# A nanobody against a phosphatidylglycerol lysyltransferase domain

An arginine on the first helix of the target stood out at this site, because the nanobody's CDR1 loop met it with backbone hydrogen bonds as well as side-chain packing. The target was the phosphatidylglycerol lysyltransferase C-terminal domain-containing protein of *Bradyrhizobium valentinum*, and the sequence used may be a single domain of it. Every structure and every verdict on binding here came from prediction, not experiment.

Target sequence: MTNYYNVDELIRLKGKKFEGKRNLVRRFAGLNPKVRALQARDATVCIELQERWLSEQDADRDSAEEETSAAKVALQHFDSLPIEGVVVEIGQKLVGFAVGERLNSNMFVEHHEKAEREFKGGYEYVLHVLAANIAAEATFINRGQYLGIPGLRQAKLSWRPAGLVEKFSGRISF

Starting nanobody (VHH): DVQLQASGGGSVQAGGSLRLSCVASQNLDRFSAMGWYRQVPGSQRERVALIAEFSIIIAGSVEGRFTISRDNAKNSIYLQMNNLKPEDSAVYYCRARKGRSYWGQGTQVTVSS

Backbone model:
């Protein structure tokens, strides 16, 4: 299942359809998070967050392991891959990240995201700042095939944007 | 059509301060985000600071020294640059996003040792 998201909508979060997401983002923003570009030195902490997420998965364990393996490869080779990312910190603690890649002038593809479960609104805030920061030149963000697509395994063999954007539908989900 | 006019650049000694201004041709609430970018010839344009409704993002290289702000009544954003360093020398561009990015002409900042 692959969804397009309008970058401006993810930044503004206006209207009834975003009311719940806007409230979560506003609440998280009240924690005074620091947002910055993800760098290779962040890989270890981001991988630890990814692995904590994996350790909590019961259902769809094989898919969760595939997602974690792909995220680790991307993070371990961050400087050598055509990917960008954001990190979100509260205090000195990294509490969320996202990585993705510019496909073309209109499309940014988000490959991986994770947020600490203890911070309500973390996933919503990560997507908001990815849209506002890294995906700024794109019109749309595609949130990758890793989300809920059992049996599709293009990510490990193809870090190619074309494989991730073949089919789209317009529905907002976080 | 969105037009942005940046001003406030100039020459200053290291340790000094400058304040950049960017006036938009539309109310700022029409934009999803606004910010400041800079570019040294031969390099890629880099984000310095960005302001959106729920976030302010400052580049690590200028954190603690630069502050972004907005004044909706004047359709303007500002970049207060303190403790300037020679590596801050660049052309600074104002940016506003409304469906796509719109850019100002830029204003030169030169910081001498």
């Amino acid at each position: 299942m692959t969804n397009y998201y309008n970058v401006d909508e993810l930044i503004r979060l206006k209207g009834k359809k975003f009311e719940g997401k806007r409230n979560l983002v506003r609440r998280f923003a009240g924690l005074n998070p620091k947002v910055r570009a993800l760098q290779a030195r962040d890989a270890t902490v981001c991988i630890e967050l990814q692995e904590r997420w994996l350790s909590e998965q019961d259902a769809d364990r094989d898919s969760a392991e595939e997602e974690t393996s792909a995220a680790k490869v991307a993070l371990q080779h961050f400087d050598s891959l055509p990917i960008e990312g954001v990190v979100v910190e509260i205090g000195q603690k990294l509490v969320g990240f996202a990585v993705g890649e510019r496909l073309n002038s209109n499309m940014f593809v988000e490959h991986h995201e994770k947020a600490e479960r203890e911070f309500k609104g973390g996933y919503e805030y990560v997507l908001h700042v990815l849209a506002a920061n890294i995906a700024a030149e794109a019109t749309f963000i595609n949130r990758g095939q890793y989300l809920g697509i059992p049996g599709l395994r293009q990510a490990k063999l193809s870090w190619r944007p074309a494989g991730l954007v073949e089919k789209f539908s317009g529905r907002i989900s976080f | 059509d969105v037009q942005l006019q940046a001003s406030g650049g100039g020459s200053v000694q290291a340790g000094g301060s400058l304040r950049l201004s960017c006036v938009a041709s539309q109310n700022l609430d029409r934009f999803s985000a606004m910010g400041w970018y800079r570019q040294v010839p031969g390099s890629q344009r880099e984000r310095v600071a960005l302001i959106a409704e729920f976030s302010i993002i400052i580049a690590g290289s200028v954190e603690g020294r630069f502050t972004i702000s907005r004044d909706n009544a004047k359709n303007s954003i500002y970049l207060q640059m303190n403790n300037l360093k020679p590596e801050d020398s660049a052309v600074y561009y104002c940016r506003a996003r409304k469906g796509r990015s719109y850019w100002g002409q830029g204003t030169q900042v030169t910081v001498s040792s």

Residues were numbered sequentially along each chain, without an antibody numbering scheme. The arginine was target R12, and it accepted the approach of the backbone of binder D29 and F31, while binder S32 lay against target D8, I11 and R12. In CDR2, binder F54 sat among target L13, R22, V25, R26 and H128, and binder S55 hydrogen-bonded to H128. CDR3 reached target D8 and the loop around A136.

Each mutant carried one change to the nanobody and was compared with the parent, meaning the best design up to that point.

## The binder loops around target R12

The CDR1 change R30M was predicted to be tolerated. The arginine had only grazed target R12, and with methionine in its place the residue made a backbone hydrogen bond to R12. Such a bond needs no particular side chain. Neither gaining it nor removing a positive charge from beside the target arginine made an appreciable difference, and the parent was kept.

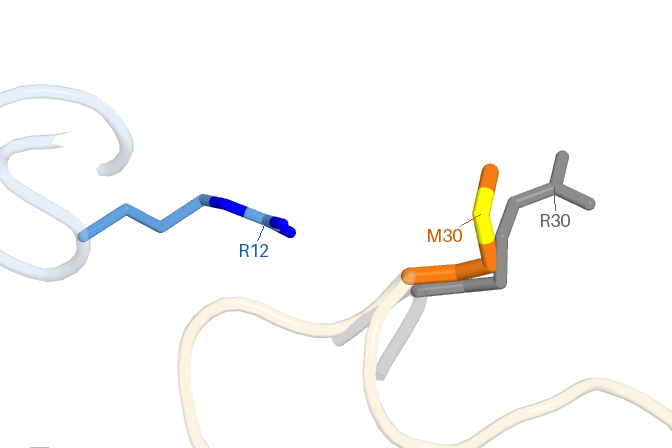
The R30M change beside target R12, with the old side chain in gray, the new one in orange and the target in blue. The close-ups each come from a single predicted structure, whose polar contacts are dashed; the text follows the consensus of the predictions, so the two can differ.

For E53Q, in CDR2, the predicted effect was neutral. The glutamate had brushed target K14, whereas the glutamine brushed target R12. An acid might seem well suited to these basic neighbours, but it had formed no steady salt bridge, which probably explained why its charge could be given up. The change was not retained.

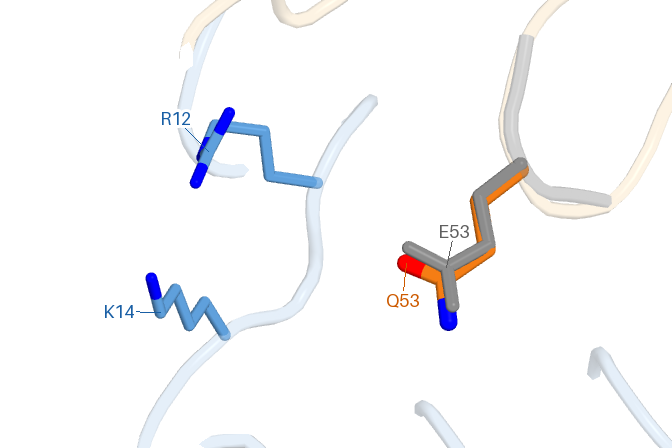
The E53Q change, shown with target R12 and K14.

S32R, in CDR1, was predicted to be severely damaging. The serine had hydrogen-bonded to target D8 and fitted against D8, I11 and R12. The arginine formed a salt bridge with D8 and still touched R12, but no longer packed against I11. Other contacts disappeared too: the backbone bond from binder D29 to target R12, the bond from binder R95 to the backbone of target A136, and the packing of binder R97 against target V7.

A likely reading was that the long, charged side chain did not fit a space suited to serine, and disturbed both CDR1 and CDR3. The new salt bridge did not compensate, and the mutant was discarded.

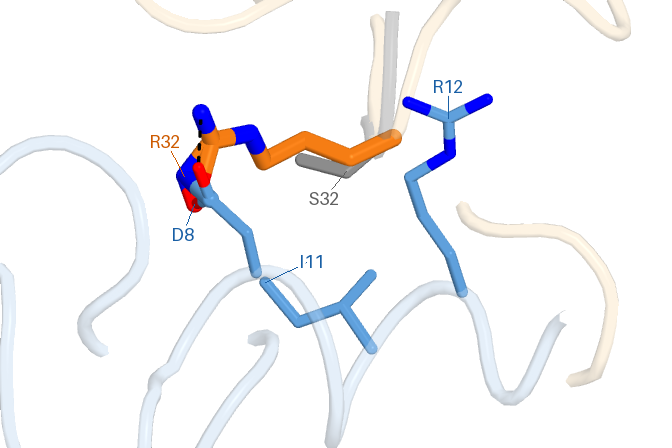
The S32R change, shown with target D8, I11 and R12.

## CDR2 across the helices and the strand

F54W was predicted to be tolerated. The phenylalanine had lain among target L13, R22, V25, R26 and H128, with its backbone hydrogen-bonded to target Y125. Tryptophan preserved all of this and also reached R12. Aliphatic groups, a histidine and the long stems of arginines make good surroundings for an aromatic ring, and the site evidently had room for a larger one. The extra contact brought no clear gain, so phenylalanine stayed.

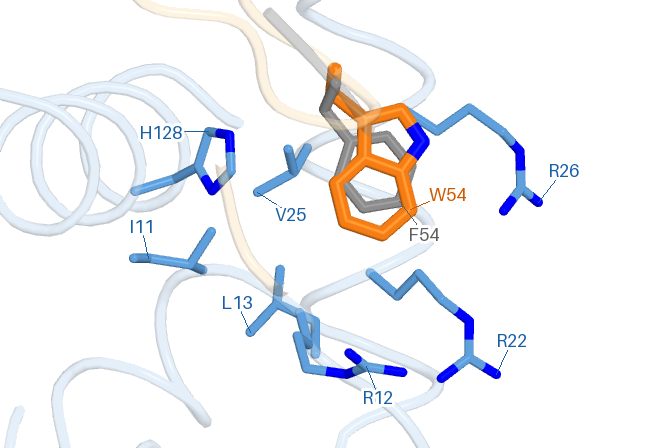
The F54W change among target I11, R12, L13, R22, V25, R26 and H128.

The predicted effect of I57M, further along CDR2, was positive. Isoleucine had rested against target V35 on the strand and N133 on the adjacent helix. Methionine kept both contacts and extended to target R36. In addition, binder R47, a framework residue, began to pack against target I134 and to hydrogen-bond to its backbone.

Methionine is longer and more flexible than the β-branched isoleucine, and it may have followed this surface more closely, letting the framework settle against the target. This mutant became the parent.

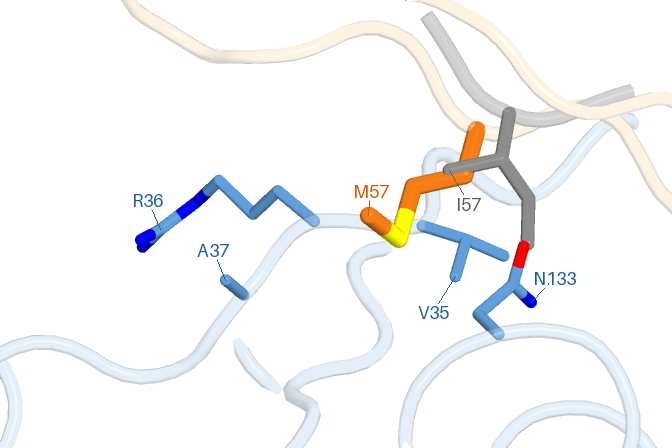
The I57M change, shown with target V35, R36, A37 and N133.

## CDR1 and CDR3 beside the first helix

R30N, made on the parent carrying M57, had a neutral predicted effect. In this parent, binder R30 made a backbone hydrogen bond to target R12, and the asparagine made the same bond. A short amide thus served as well as a long cation, as would be expected for a contact made through the main chain. The parent was unchanged.

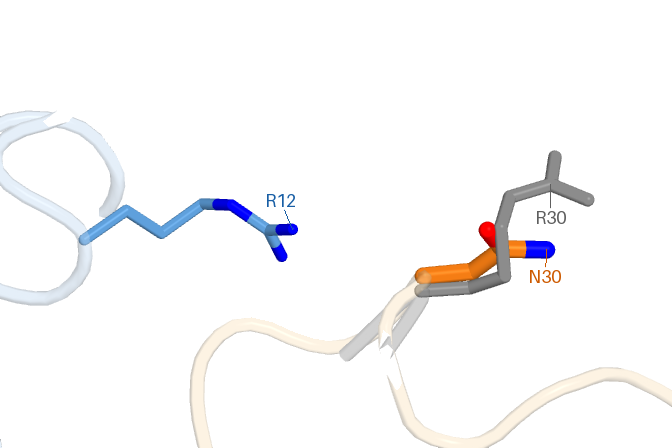
The R30N change next to target R12.

R97A, in CDR3, was predicted to be advantageous. The arginine had looked well engaged: it packed against target V7 and D8, formed a salt bridge with D8, and hydrogen-bonded to the backbone of target A136 and A138. Alanine gave up all of these and simply rested against target A135.

The rest of the interface shifted as well. Binder R47 gained a hydrogen bond to target N133, although it lost its packing there and a salt bridge with target E84. Binder L50 gained contact with target A132, and binder F54 with target L13, while binder F31 lost its backbone bond to R12.

The contacts alone did not explain the improvement. One possibility was that the bulky arginine had held the nanobody slightly away from a better fit, and that a methyl group suited the alanine-rich target loop. The mutant became the parent, now carrying both M57 and A97.

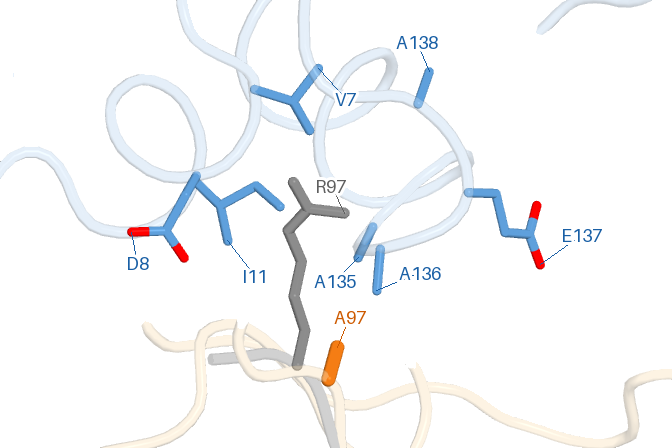
The R97A change, shown with target V7, D8, I11, A135, A136, E137 and A138.

## CDR2 at target Y125 and H128

F54Y was predicted to be tolerated. Like phenylalanine, tyrosine packed against target L13, R22, V25, R26 and H128 and held the backbone bond to Y125. Elsewhere, binder E63 gained packing against target K34. The added hydroxyl found no steady hydrogen-bond partner on the target. Together with the tryptophan mutant, this suggested that the site accepted aromatic rings with little preference among them, and F54 was retained.

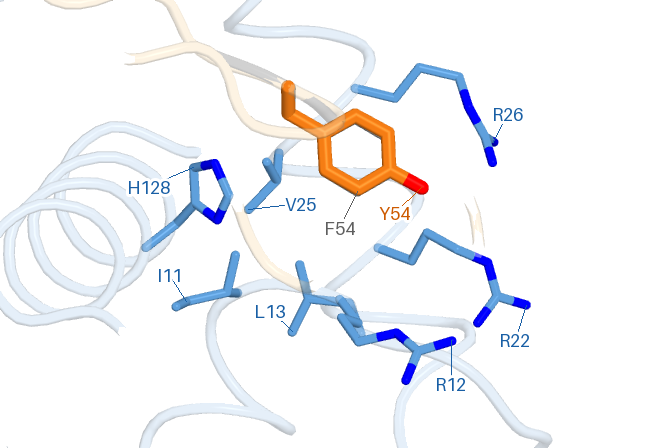
The F54Y change among target I11, R12, L13, R22, V25, R26 and H128.

At the neighbouring position, the predicted effect of S55Y was strongly negative. Serine had hydrogen-bonded to target H128. Tyrosine lost that bond and lay instead against target V35, V129 and A132. Binder L50 lost its contact with A132, binder F54 left L13 and touched target A29, and binder R95 exchanged its bond to the backbone of target A135 for packing against A136. Binder E53 also gained a salt bridge with target R22.

This widespread rearrangement suggested that the ring had crowded its way in and displaced its neighbours. The cost of that bulk could not be separated from the cost of the lost hydrogen bond, but the new hydrophobic contacts did not make up for the damage. Serine stayed.

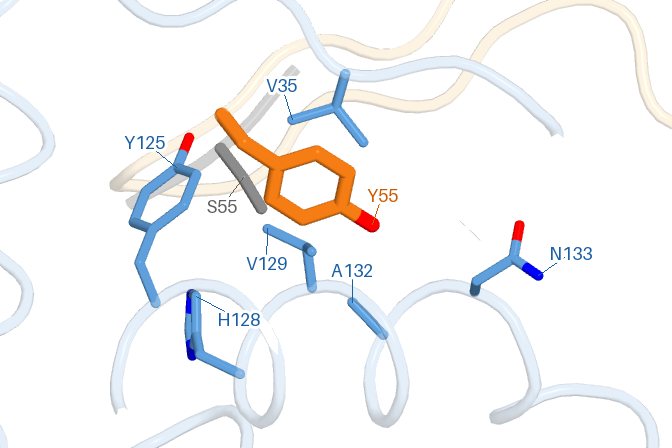
The S55Y change, shown with target V35, Y125, H128, V129, A132 and N133.

## Loop positions near target A136, R12 and V35

G99A, in CDR3, was predicted to be tolerated. The glycine backbone had bonded to target D8 in the starting design, but in the current parent it only skimmed target A136. Alanine made no lasting contact with the target. The loop apparently accommodated a methyl group without putting it to use, and the change was not adopted.

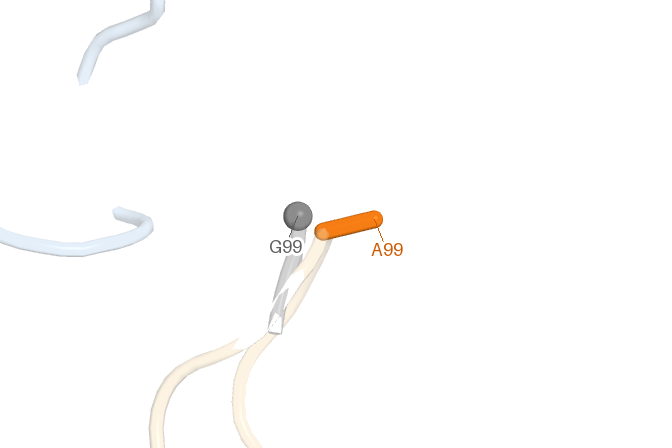
The G99A change, with no target residue near enough to be drawn.

The predicted effect of R100M was likewise neutral. Arginine and methionine each made only glancing contact with target A136. With no salt bridge to the target to lose and no close packing gained, the choice between a charged and a nonpolar side chain seemed to matter little. R100 remained.

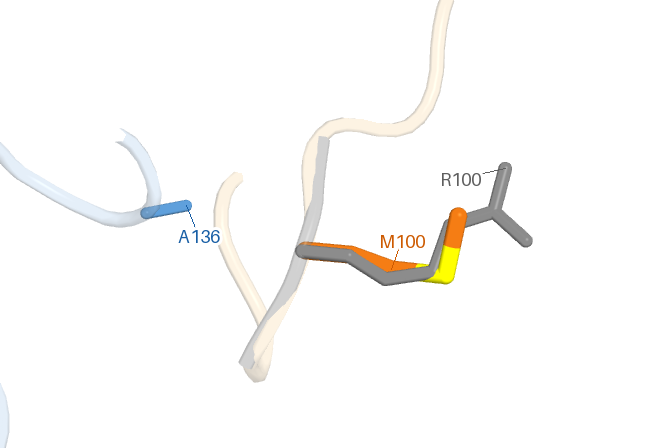
The R100M change near target A136.

R30K, in CDR1, was predicted to be tolerated. Both the arginine of this parent and the lysine touched target R12 only lightly. Methionine, asparagine and lysine had each now matched arginine, which implied that the side chain here contributed little to recognition. The parent was kept.

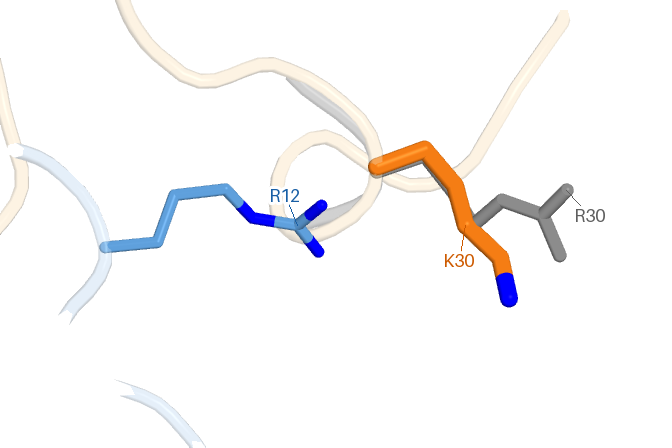
The R30K change beside target R12.

For I56E, in CDR2, the predicted effect was neutral. Isoleucine had made only marginal contact with target V35, and glutamate did the same. Burying a carboxylate against a valine would normally be costly, so this side chain probably remained largely exposed to solvent. The change was set aside.

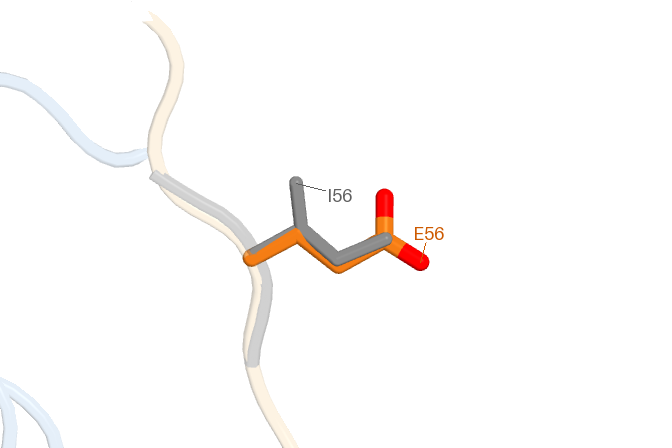
The I56E change, with no target residue close enough to appear.

I56V was also predicted to be tolerated. Valine, shorter by a methylene group, grazed target V35 just as isoleucine had. The indifference to both size and charge contrasted with the responses at binder positions 55 and 57, showing how differently adjacent residues in a loop can behave. Isoleucine was kept.

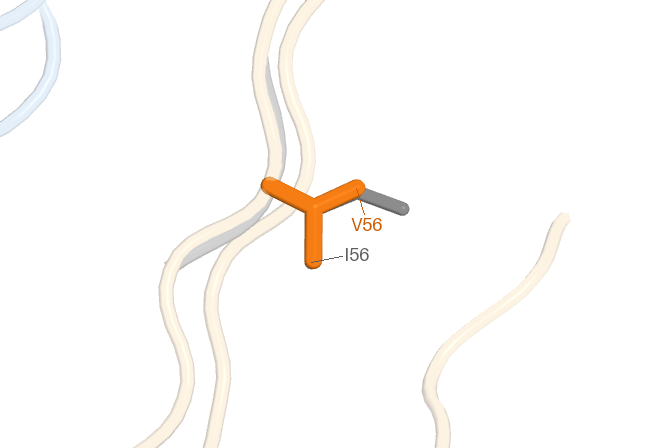
The I56V change, which had no target residue within drawing range.

## CDR1 against target D8 and I11

S32T had a neutral predicted effect. Serine had hydrogen-bonded to target D8 and packed against I11 and R12. Threonine packed against D8, I11 and R12 but lacked the hydrogen bond. Binder R30 gained a backbone bond to R12, and binder I58 formed a backbone-to-backbone bond with target V35. On the other side of the balance, binder L50 lost contact with target A132, and binder E63 came close to the like-charged target E89.

Since threonine was accepted and arginine was not, small size seemed more important here than the bond to D8. The parent was retained.

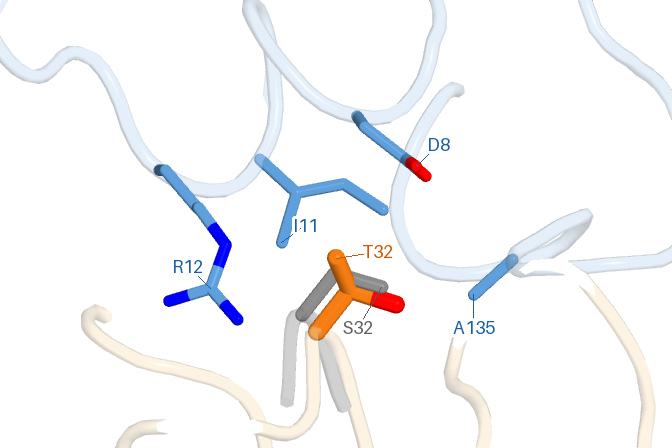
The S32T change, shown with target D8, I11, R12 and A135.

## The interface as a whole

The best design carried I57M and R97A. It was predicted to bind far better than the starting nanobody, and its interface was modelled with confidence.

Final sequence: DVQLQASGGGSVQAGGSLRLSCVASQNLDRFSAMGWYRQVPGSQRERVALIAEFSIMIAGSVEGRFTISRDNAKNSIYLQMNNLKPEDSAVYYCRAAKGRSYWGQGTQVTVSS

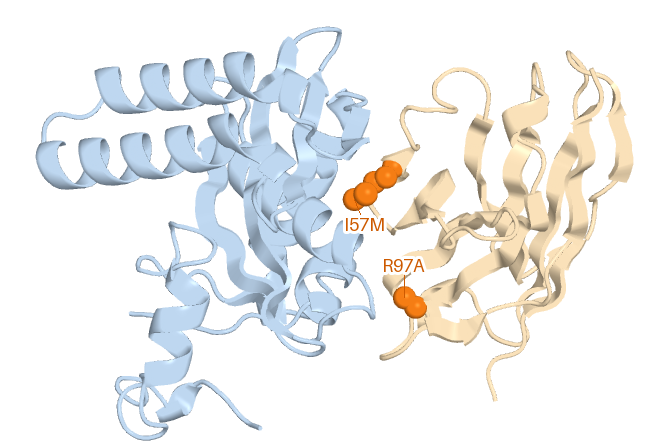
The final complex, with the target in pale blue, the binder in pale orange and the side chains that differ from the start as orange spheres.

The predictions favored an interface centred on CDR2. Binder position 54 suited an aromatic ring among target L13, R22, V25, R26 and H128, with phenylalanine, tyrosine and tryptophan about equal. Position 55 favored the small serine bonded to H128, and position 57 favored methionine, which in the final model lay across target V35, V129 and N133.

On the other loops, the predictions favored small residues: serine or threonine at binder position 32, against target D8, I11 and R12, and alanine at position 97, against target A135. Supporting contacts came from binder D29 to target R12, R47 to N133, L50 to A132, E63 to K34 and R95 to A135, although none of these binder residues was varied. Positions 30, 53, 56, 99 and 100 accepted every replacement tried.

What the predictions disfavored was bulk at the close-fitting positions: tyrosine at 55, and arginine at 32 or 97, even though each arginine formed a salt bridge with target D8.